# Reshaping an antibody against the WRN HRDC domain

Our target was the HRDC domain of the mouse bifunctional 3'-5' exonuclease/ATP-dependent helicase WRN.

Target sequence: LDARTGLYARLVEARQKHANKMDVPPAILATNKVLLDMAKMRPTTVENMKQIDGVSEGKAALLAPLLEVIKHFCQVTSVQ

Starting antibody Fv, numbered sequentially along its heavy (H:) and light (L:) chains: VH: QVQLVQSGAEVKKPGASVKVSCKASGYTFADYNMNWVRQAPGQGLEWMGEIYILIGIKYYDEKFQGRVTMTRDTSISTAYMELSRLRSDDTAVYYCARENDDDGTTLDYWGQGTTVTVSS VL: DIQMTQSPSFLSASVGDRVTITCRASQSRIEFAAWYQQKPEKAPKRLIYKVSTLESGVPSRFSGSGSGTEFTLTISSLQPEDFATYYCQQGGARRLTFGQGTKLEIK

Predicted complex (target, then binder):
């Protein structure tokens, strides 16, 4: 599996964990398409994350925990 | 043009396992999650779980945890649901259904259903 | 877990009647409610999603509405082909939840 698929899987798991805490469907936080785009673009700031279609101002705050997943992934894999 | 075609009816004894297949066509199989829903005779719809086709991640309802396994083979665009240690109250029609999370995690296309009968 | 109460469980009505089926959730999760139609011996079919958006090919006599914990399906002028069981659906964090169904019979 390539690095994008590996990051996507981690983002899916992180979204599910966050959804469980909030007791909401995962899609309310982000669609699968948004997570795939995040795995491709690998934003490390809220500003960069808002560049993704489907990420509004309000959703950017909710998705902030996913930035830590991306940052960690990028550090471990040395991927730019 | 989206189509989900399931395997044929099964008759099983208590304690056995059943594996139902669901072959998808008319769309990019890996782009959508697949869900399994069952319906006992005269009863309502009961969600069993889902699988992320692209990455193989699975989430099961607690009722089926430990007895259900959802898998897929992307080379033939086919999803599978296996239920083990069958009991008579597992008698139901089992459906595969495609999840569209752009539409709020709803099931936009359904297979025709597979009748599983568990009897002694 | 989210609980769904669908009413009525059974409804008998005449061709041309306006009928309303109501679904009430134990928690407010309104924006992604859906309705499914199931005819005897057939798979369910999505009619409405996102509370009020009609699936392509669904007659305009069907409509959906709702807010908070309550959402409804309305058929404005009942036709013979509308004989079916109807299910509401709402999602939770770890599962989809269906109402118990409403069996609609046409006189």
């Amino acid at each position: 599996l390539d690095a994008r698929t590996g990051l996507y899987a981690r983002l899916v798991e992180a979204r599910q964990k966050h959804a469980n805490k909030m007791d909401v469907p995962p899609a309310i936080l982000a669609t699968n398409k948004v997570l795939l785009d995040m795995a491709k673009m690998r934003p490390t700031t809220v500003e960069n994350m808002k560049q993704i279609d489907g990420v509004s101002e309000g959703k950017a705050a909710l998705l902030a925990p996913l930035l830590e997943v991306i940052k960690h992934f990028c550090q471990v894999t040395s991927v730019q | 043009q989206v189509q989900l075609v399931q395997s044929g009816a099964e008759v099983k004894k208590p304690g056995a396992s059943v594996k139902v297949s669901c072959k998808a066509s008319g769309y990019t199989f890996a782009d959508y999650n697949m869900n399994w829903v069952r319906q006992a005779p005269g009863q309502g719809l009961e969600w069993m779980g889902e699988i992320y086709i692209l990455i193989g991640i699975k989430y099961y309802d607690e009722k089926f945890q430990g007895r259900v396994t959802m898998t897929r083979d992307t080379s033939i665009s086919t999803a599978y649901m296996e239920l083990s240690r069958l009991r008579s109250d597992d008698t139901a029609v089992y459906y595969c259904a495609r999840e569209n999370d752009d539409d709020g995690t709803t099931l936009d296309y359904w297979g025709q259903g597979t009748t599983v009968t568990v009897s002694s | 877990d989210i609980q769904m109460t669908q009413s009525p469980s059974f409804l008998s009505a005449s061709v041309g009647d306006r009928v309303t089926i109501t679904c009430r959730a134990s928690q407010s999760r309104i924006e992604f409610a859906a309705w499914y139609q199931q005819k005897p011996e057939k798979a369910p079919k999505r009619l409405i999603y996102k509370v009020s958006t009609l699936e392509s090919g669904v007659p305009s006599r069907f409509s959906g509405s709702g807010s908070g914990t309550e959402f409804t399906l309305t058929i404005s002028s009942l036709q013979p082909e509308d004989f079916a069981t109807y299910y509401c659906q709402q999602g939770g964090a770890r599962r989809l939840t269906f109402g118990q169904g409403t069996k609609l019979e046409i006189k």

Every structure and binding effect here was computed, not measured.

## CDR-H2 and the light-chain loops

The first variant combined H:tyrosine 52 to tryptophan, L:arginine 29 to tryptophan and L:glycine 92 to methionine, and in the prediction it appeared to impair binding severely. In the starting design, H:Tyr52 lay against target Val12 and hydrogen-bonded to Arg15 (target residues carry no prefix). L:Arg29 formed a salt bridge with Asp23, and L:Gly92 grazed Val24, Pro25 and Pro26.

The variant could not be placed reliably on the target. Added bulk or the lost charge may have been responsible, but no single mutation could be blamed. The starting design remained the incumbent, our best so far.

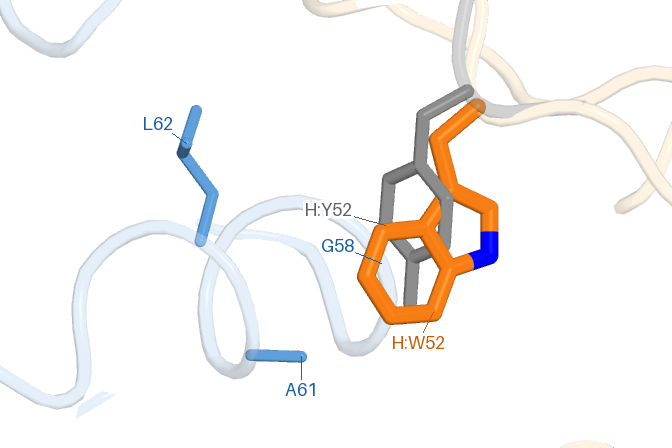
H:tyrosine 52 to tryptophan, with the old binder laid onto the new pose, the old side chain in gray, the new in orange, and target Gly58, Ala61 and Leu62 in blue. Throughout, dashed lines are the polar contacts of just the one model drawn; the text follows the consensus of the predictions, so the two can differ.

Introduced alone, L:glycine 92 to leucine was a predicted setback for binding. The leucine packed against Asp23, but L:Arg29 lost its hydrogen bond to that residue's backbone, and L:Ala93 traded Asp23 for Ala19. A large side chain here probably displaced its neighbours.

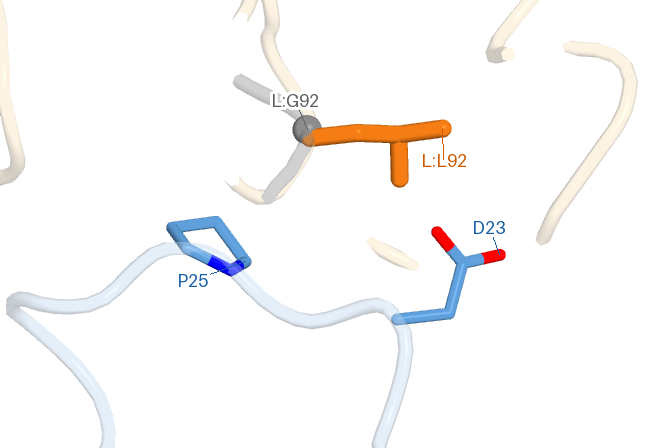
L:glycine 92 to leucine, with target Asp23 and Pro25.

For H:isoleucine 55 to valine, the computed verdict was beneficial. Isoleucine had touched Tyr8, Ala9 and Val12 on a target helix, while valine kept only the first two. Being one carbon smaller, it may have let the loop sit more comfortably, even with less contact. This variant became the incumbent.

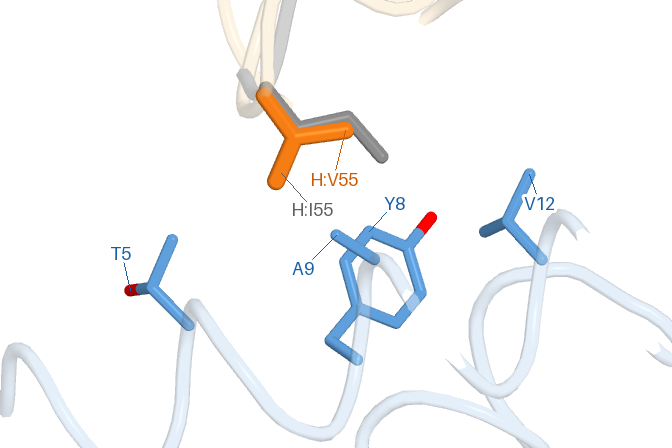
H:isoleucine 55 to valine, with target Thr5, Tyr8, Ala9 and Val12.

## CDR-H3 and the stretch around target Thr31

H:aspartate 102 to glutamate was modelled as a probable improvement on the target. Aspartate had only brushed Thr31, whereas glutamate rested against it, although L:Arg29 stopped packing against Asp23. The extra methylene presumably gave the same charge a more useful reach. The mutation was carried forward alongside H:Val55.

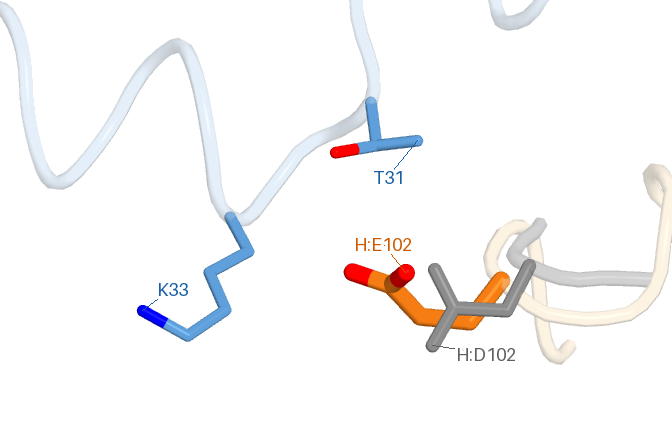
H:aspartate 102 to glutamate, with target Thr31 and Lys33.

Within this new incumbent, H:threonine 105 to glutamate sharply decreased predicted affinity. Threonine had made only glancing contact with Ala27, yet the variant had no dependable binding pose. Perhaps a longer, charged side chain was hard to accommodate beside this nonpolar patch, though the contacts alone did not explain so large an effect.

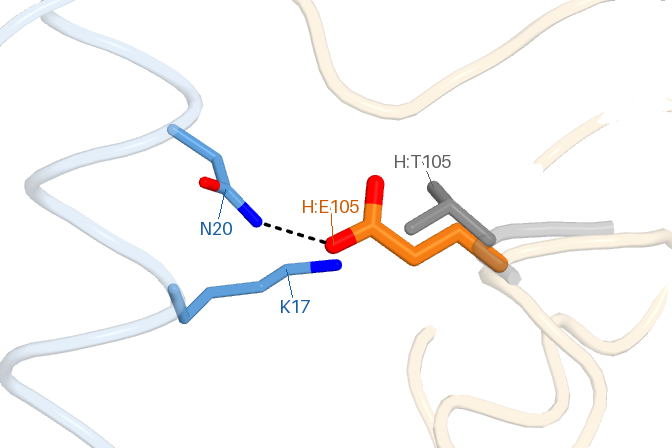
H:threonine 105 to glutamate, with target Lys17 and Asn20 and the old binder laid onto the new pose.

H:aspartate 101 to glycine appeared to have essentially no effect on modelled binding. Aspartate had packed against Thr31 and Asn32 and hydrogen-bonded to the Asn32 backbone. Glycine instead used its own backbone to bond with those of Asn32 and Lys33.

Elsewhere, H:Glu99 gained a hydrogen bond to Asn32, H:Tyr52 reached Tyr8 and H:Val55 reached Thr5, while L:Gln27 lost a hydrogen bond to Asp23. Gains and losses seemed to cancel, and the incumbent kept its aspartate.

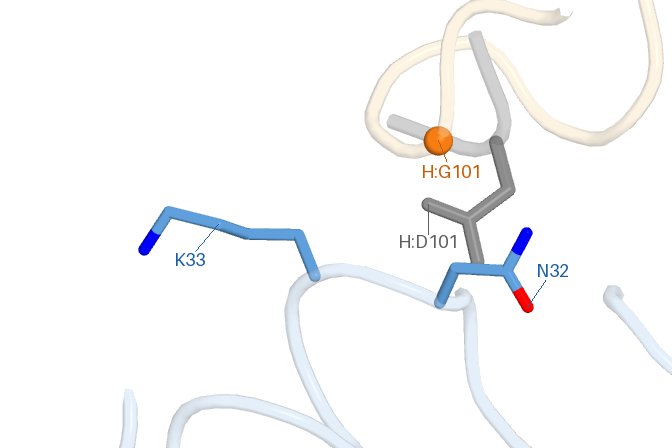
H:aspartate 101 to glycine, with target Asn32 and Lys33 and the old binder superimposed on the new pose.

## The target helix from Tyr8 to Asn20

Introduced into the incumbent, H:valine 55 to phenylalanine was a major setback for predicted binding. Valine had fitted against Tyr8 and Ala9, but with the aromatic ring no convincing complex emerged. Taken with valine's advantage over isoleucine, this suggested a tight space where a bigger hydrophobic group was a liability.

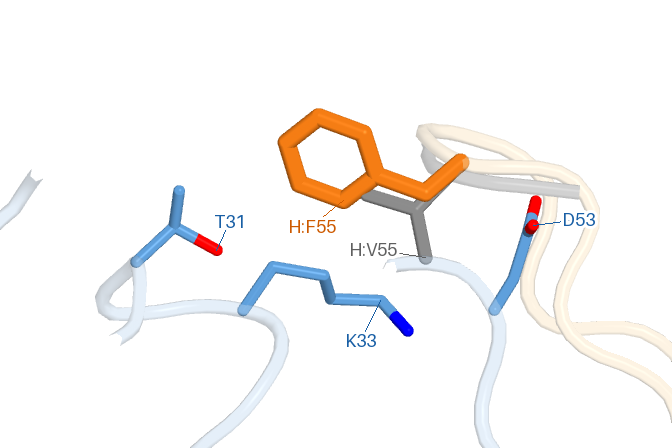
H:valine 55 to phenylalanine, with target Thr31, Lys33 and Asp53 and the old binder laid onto the new pose.

The next variant joined H:leucine 54 to tyrosine, H:tyrosine 59 to arginine and L:arginine 94 to asparagine, and its computed verdict was detrimental. H:Tyr54 preserved the contact with Tyr8. H:Arg59 still lay against Gln16 and added a hydrogen bond to it. L:Asn94 replaced packing against Asn20 with hydrogen bonds to Gln16 and Asn20, and H:Tyr52 picked up Asn32.

These contacts did not explain the decline. One possibility was that the new hydrogen bonds failed to repay the cost of taking polar groups out of water.

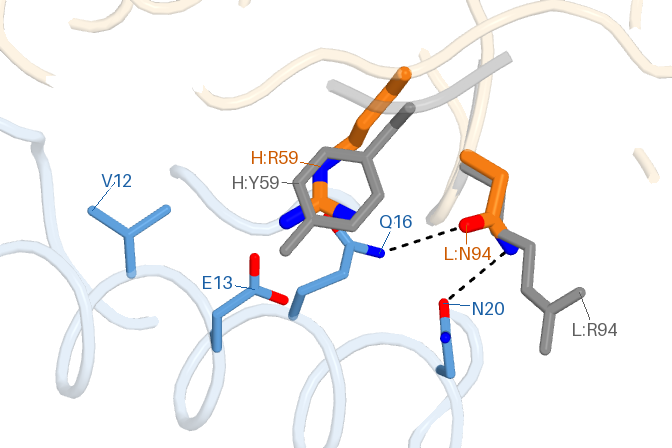
H:tyrosine 59 to arginine and L:arginine 94 to asparagine, with target Val12, Glu13, Gln16 and Asn20.

L:arginine 94 to aspartate, by itself, was modelled as a probable impairment. Arginine had leaned on Asn20, while the short, oppositely charged aspartate found no lasting partner. L:Arg29 regained its packing against Asp23, but H:Asp101 lost its hold on Thr31 and Asn32. That a light-chain mutation disturbed heavy-chain contacts suggested a shift in how the whole antibody sat.

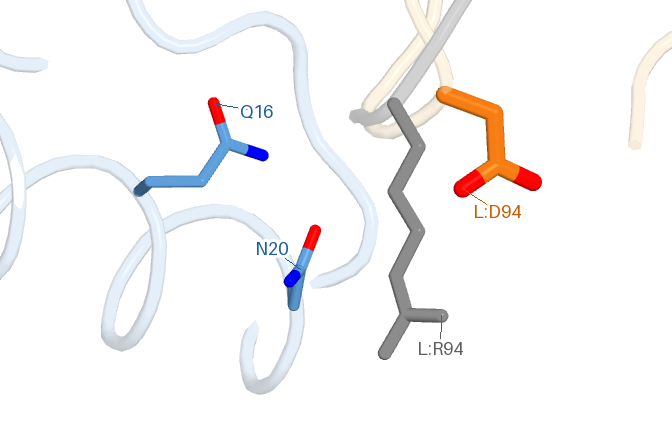
L:arginine 94 to aspartate, with target Gln16 and Asn20.

## CDR-H2 and the target loop around Pro25

Made together, H:lysine 58 to threonine, L:isoleucine 30 to leucine and L:glycine 91 to alanine increased the binder's predicted affinity. Neither of the first two positions held a steady target contact, before or after. L:Gly91 had skimmed Pro25, and alanine now packed against it, while H:Glu102 gained a hydrogen bond to Thr31.

A methyl group meeting a proline ring was a plausible source of the gain, but the other mutations could have helped by shaping their loops. All three entered the incumbent, with the credit unresolved.

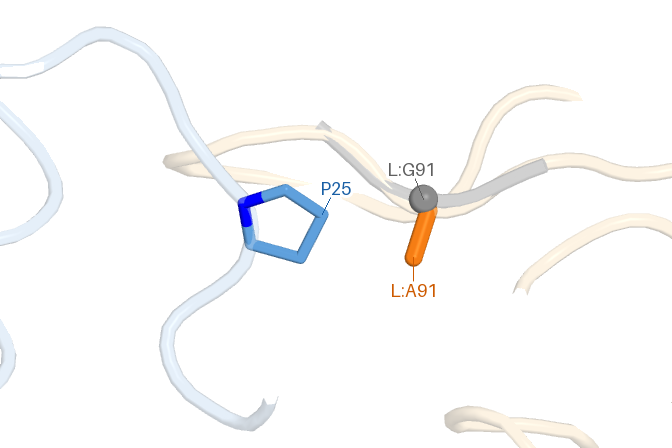
L:glycine 91 to alanine, with target Pro25.

H:leucine 54 to isoleucine, H:valine 55 to tryptophan and L:arginine 29 to isoleucine together appeared to impair computed binding greatly. In the incumbent, both heavy-chain residues touched Tyr8, and L:Arg29 bonded to the Asp23 backbone while lying along Val24 and Pro25. The variant's placement was too uncertain to read contacts from. Crowding by tryptophan would fit the earlier phenylalanine result, though either companion mutation could have contributed.

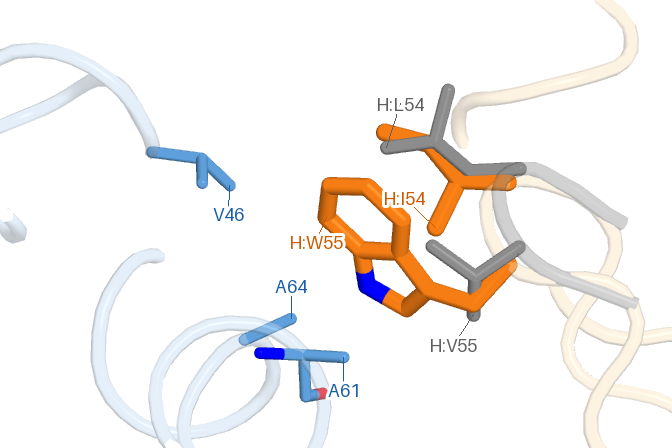
H:valine 55 to tryptophan and H:leucine 54 to isoleucine, with target Val46, Ala61 and Ala64 and the old binder superimposed on the new pose.

## The CDR3 loops and their neighbours

Introduced as a group, H:aspartate 101 to alanine, L:alanine 93 to leucine and L:arginine 94 to threonine were a large predicted setback. H:Asp101 had engaged Thr31 and Asn32, and L:Arg94 had met Asn20. L:Ala93 had touched Asp23 and hydrogen-bonded through its backbone to Gln16. No trustworthy pose remained. Since H:Asp101 had tolerated replacement by glycine, suspicion leaned toward the light-chain pair, although alanine cannot adopt every backbone shape that glycine can.

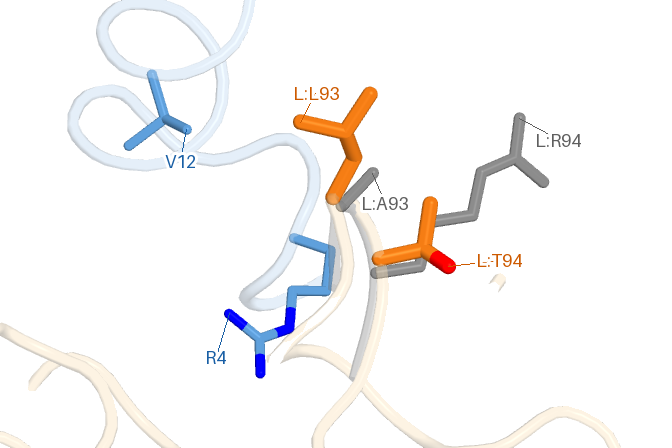
L:alanine 93 to leucine and L:arginine 94 to threonine, with target Arg4 and Val12 and the old binder laid onto the new pose.

For H:glutamate 102 to glutamine, the computed verdict was mildly detrimental. Glutamine stayed against Thr31 but lost the hydrogen bond, and new contacts from H:Leu54 and H:Val55 to Thr5 did not make up the difference. The two side chains are similar in length, so the comparison suggested a small advantage for the charged carboxylate over the neutral amide.

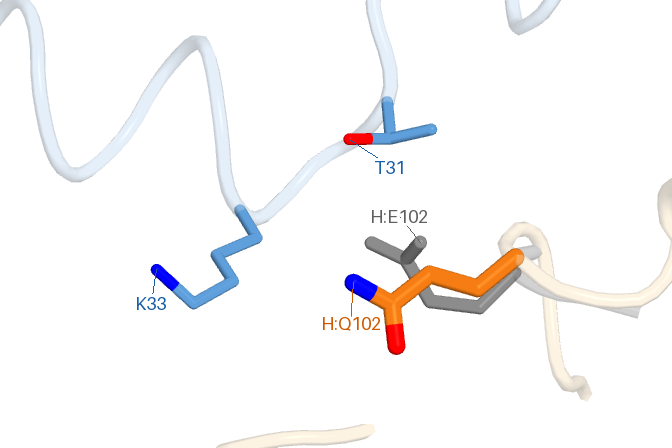
H:glutamate 102 to glutamine, with target Thr31 and Lys33.

The combination of H:tyrosine 59 to methionine, H:glutamate 102 to tyrosine and L:arginine 94 to tyrosine was modelled as a probable impairment, and a severe one. The original residues had contacted Gln16, Thr31 and Asn20, respectively, and their replacements gave no well-defined complex. Three loops changed at once, possibly weakening several supports together, so the individual effects stayed unknown.

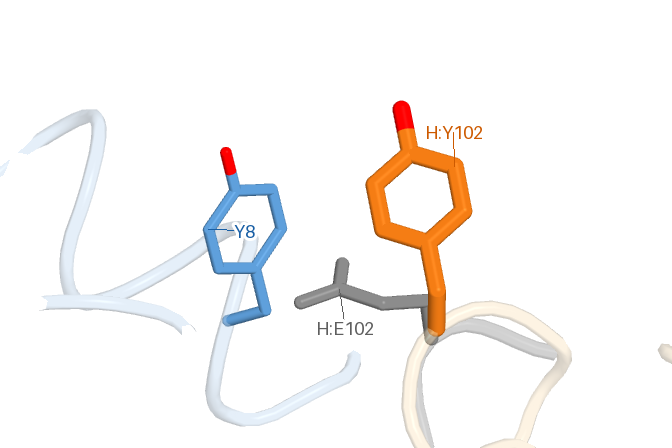
H:glutamate 102 to tyrosine, with target Tyr8 and the old binder superimposed on the new pose.

Within the same incumbent, H:tyrosine 59 to threonine, H:threonine 105 to phenylalanine and L:phenylalanine 32 to valine decreased expected affinity. H:Phe105 packed against Pro26 and Ala27, where threonine had scarcely reached Ala27. However, H:Thr59 let go of Gln16, and L:Val32 kept Pro25 while giving up Ala27 and Ile28.

The hydrogen bonds from H:Asn33 to Asn32 and from H:Glu102 to Thr31 also disappeared, as did the contact between H:Ile57 and Glu13. One added aromatic ring apparently could not compensate for the two removed.

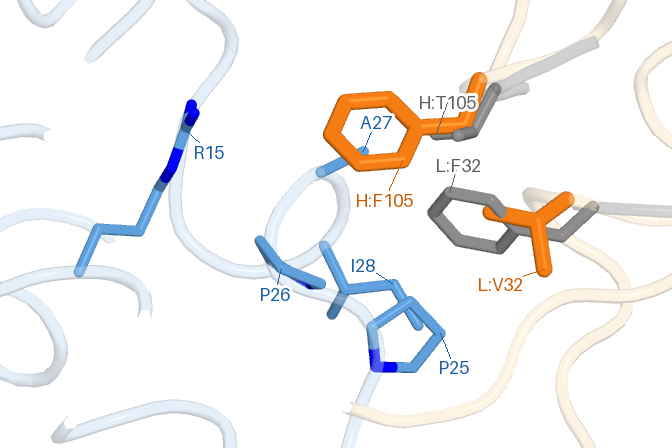
L:phenylalanine 32 to valine and H:threonine 105 to phenylalanine, with target Arg15, Pro25, Pro26, Ala27 and Ile28.

## The whole interface

The best design overall carried H:Val55, H:Thr58, H:Glu102, L:Leu30 and L:Ala91. Its predicted binding was far better than that of the starting antibody, and its interface was modelled with confidence.

Final design: VH: QVQLVQSGAEVKKPGASVKVSCKASGYTFADYNMNWVRQAPGQGLEWMGEIYILVGITYYDEKFQGRVTMTRDTSISTAYMELSRLRSDDTAVYYCARENDEDGTTLDYWGQGTTVTVSS VL: DIQMTQSPSFLSASVGDRVTITCRASQSRLEFAAWYQQKPEKAPKRLIYKVSTLESGVPSRFSGSGSGTEFTLTISSLQPEDFATYYCQQAGARRLTFGQGTKLEIK

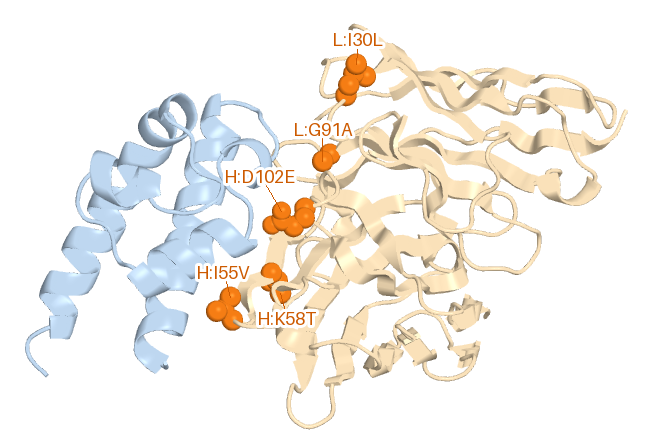
The whole final complex, with the target in pale blue, the binder in pale orange and the side chains that differ from the start as orange spheres.

So what did this target want from a binder? Along the helix bearing Tyr8, Ala9 and Val12, the predictions favored an aliphatic surface of H:Leu54, H:Val55 and H:Ile57, with the clearest evidence for the compact valine. Farther along, H:Tyr52 bonded to Arg15, H:Tyr59 and the L:Ala93 backbone met Gln16, and the long L:Arg94 reached Asn20.

From Asp23 to Ile28, the favored design offered hydrogen bonds from L:Gln27 and L:Arg29, an aromatic ring at L:Phe32, and small residues at L:Ala91, L:Gly92 and L:Ala93. At Thr31, the longer acid H:Glu102 did best. H:Asn33 and H:Asp101 held Asn32, though glycine served about as well as that aspartate.

The predictions argued against bulk in place of H:Val55 or L:Gly92, and against an acid in place of H:Thr105 or L:Arg94. They also favored keeping the interface aromatics and L:Arg29, with less certainty, because those were only ever changed alongside other residues.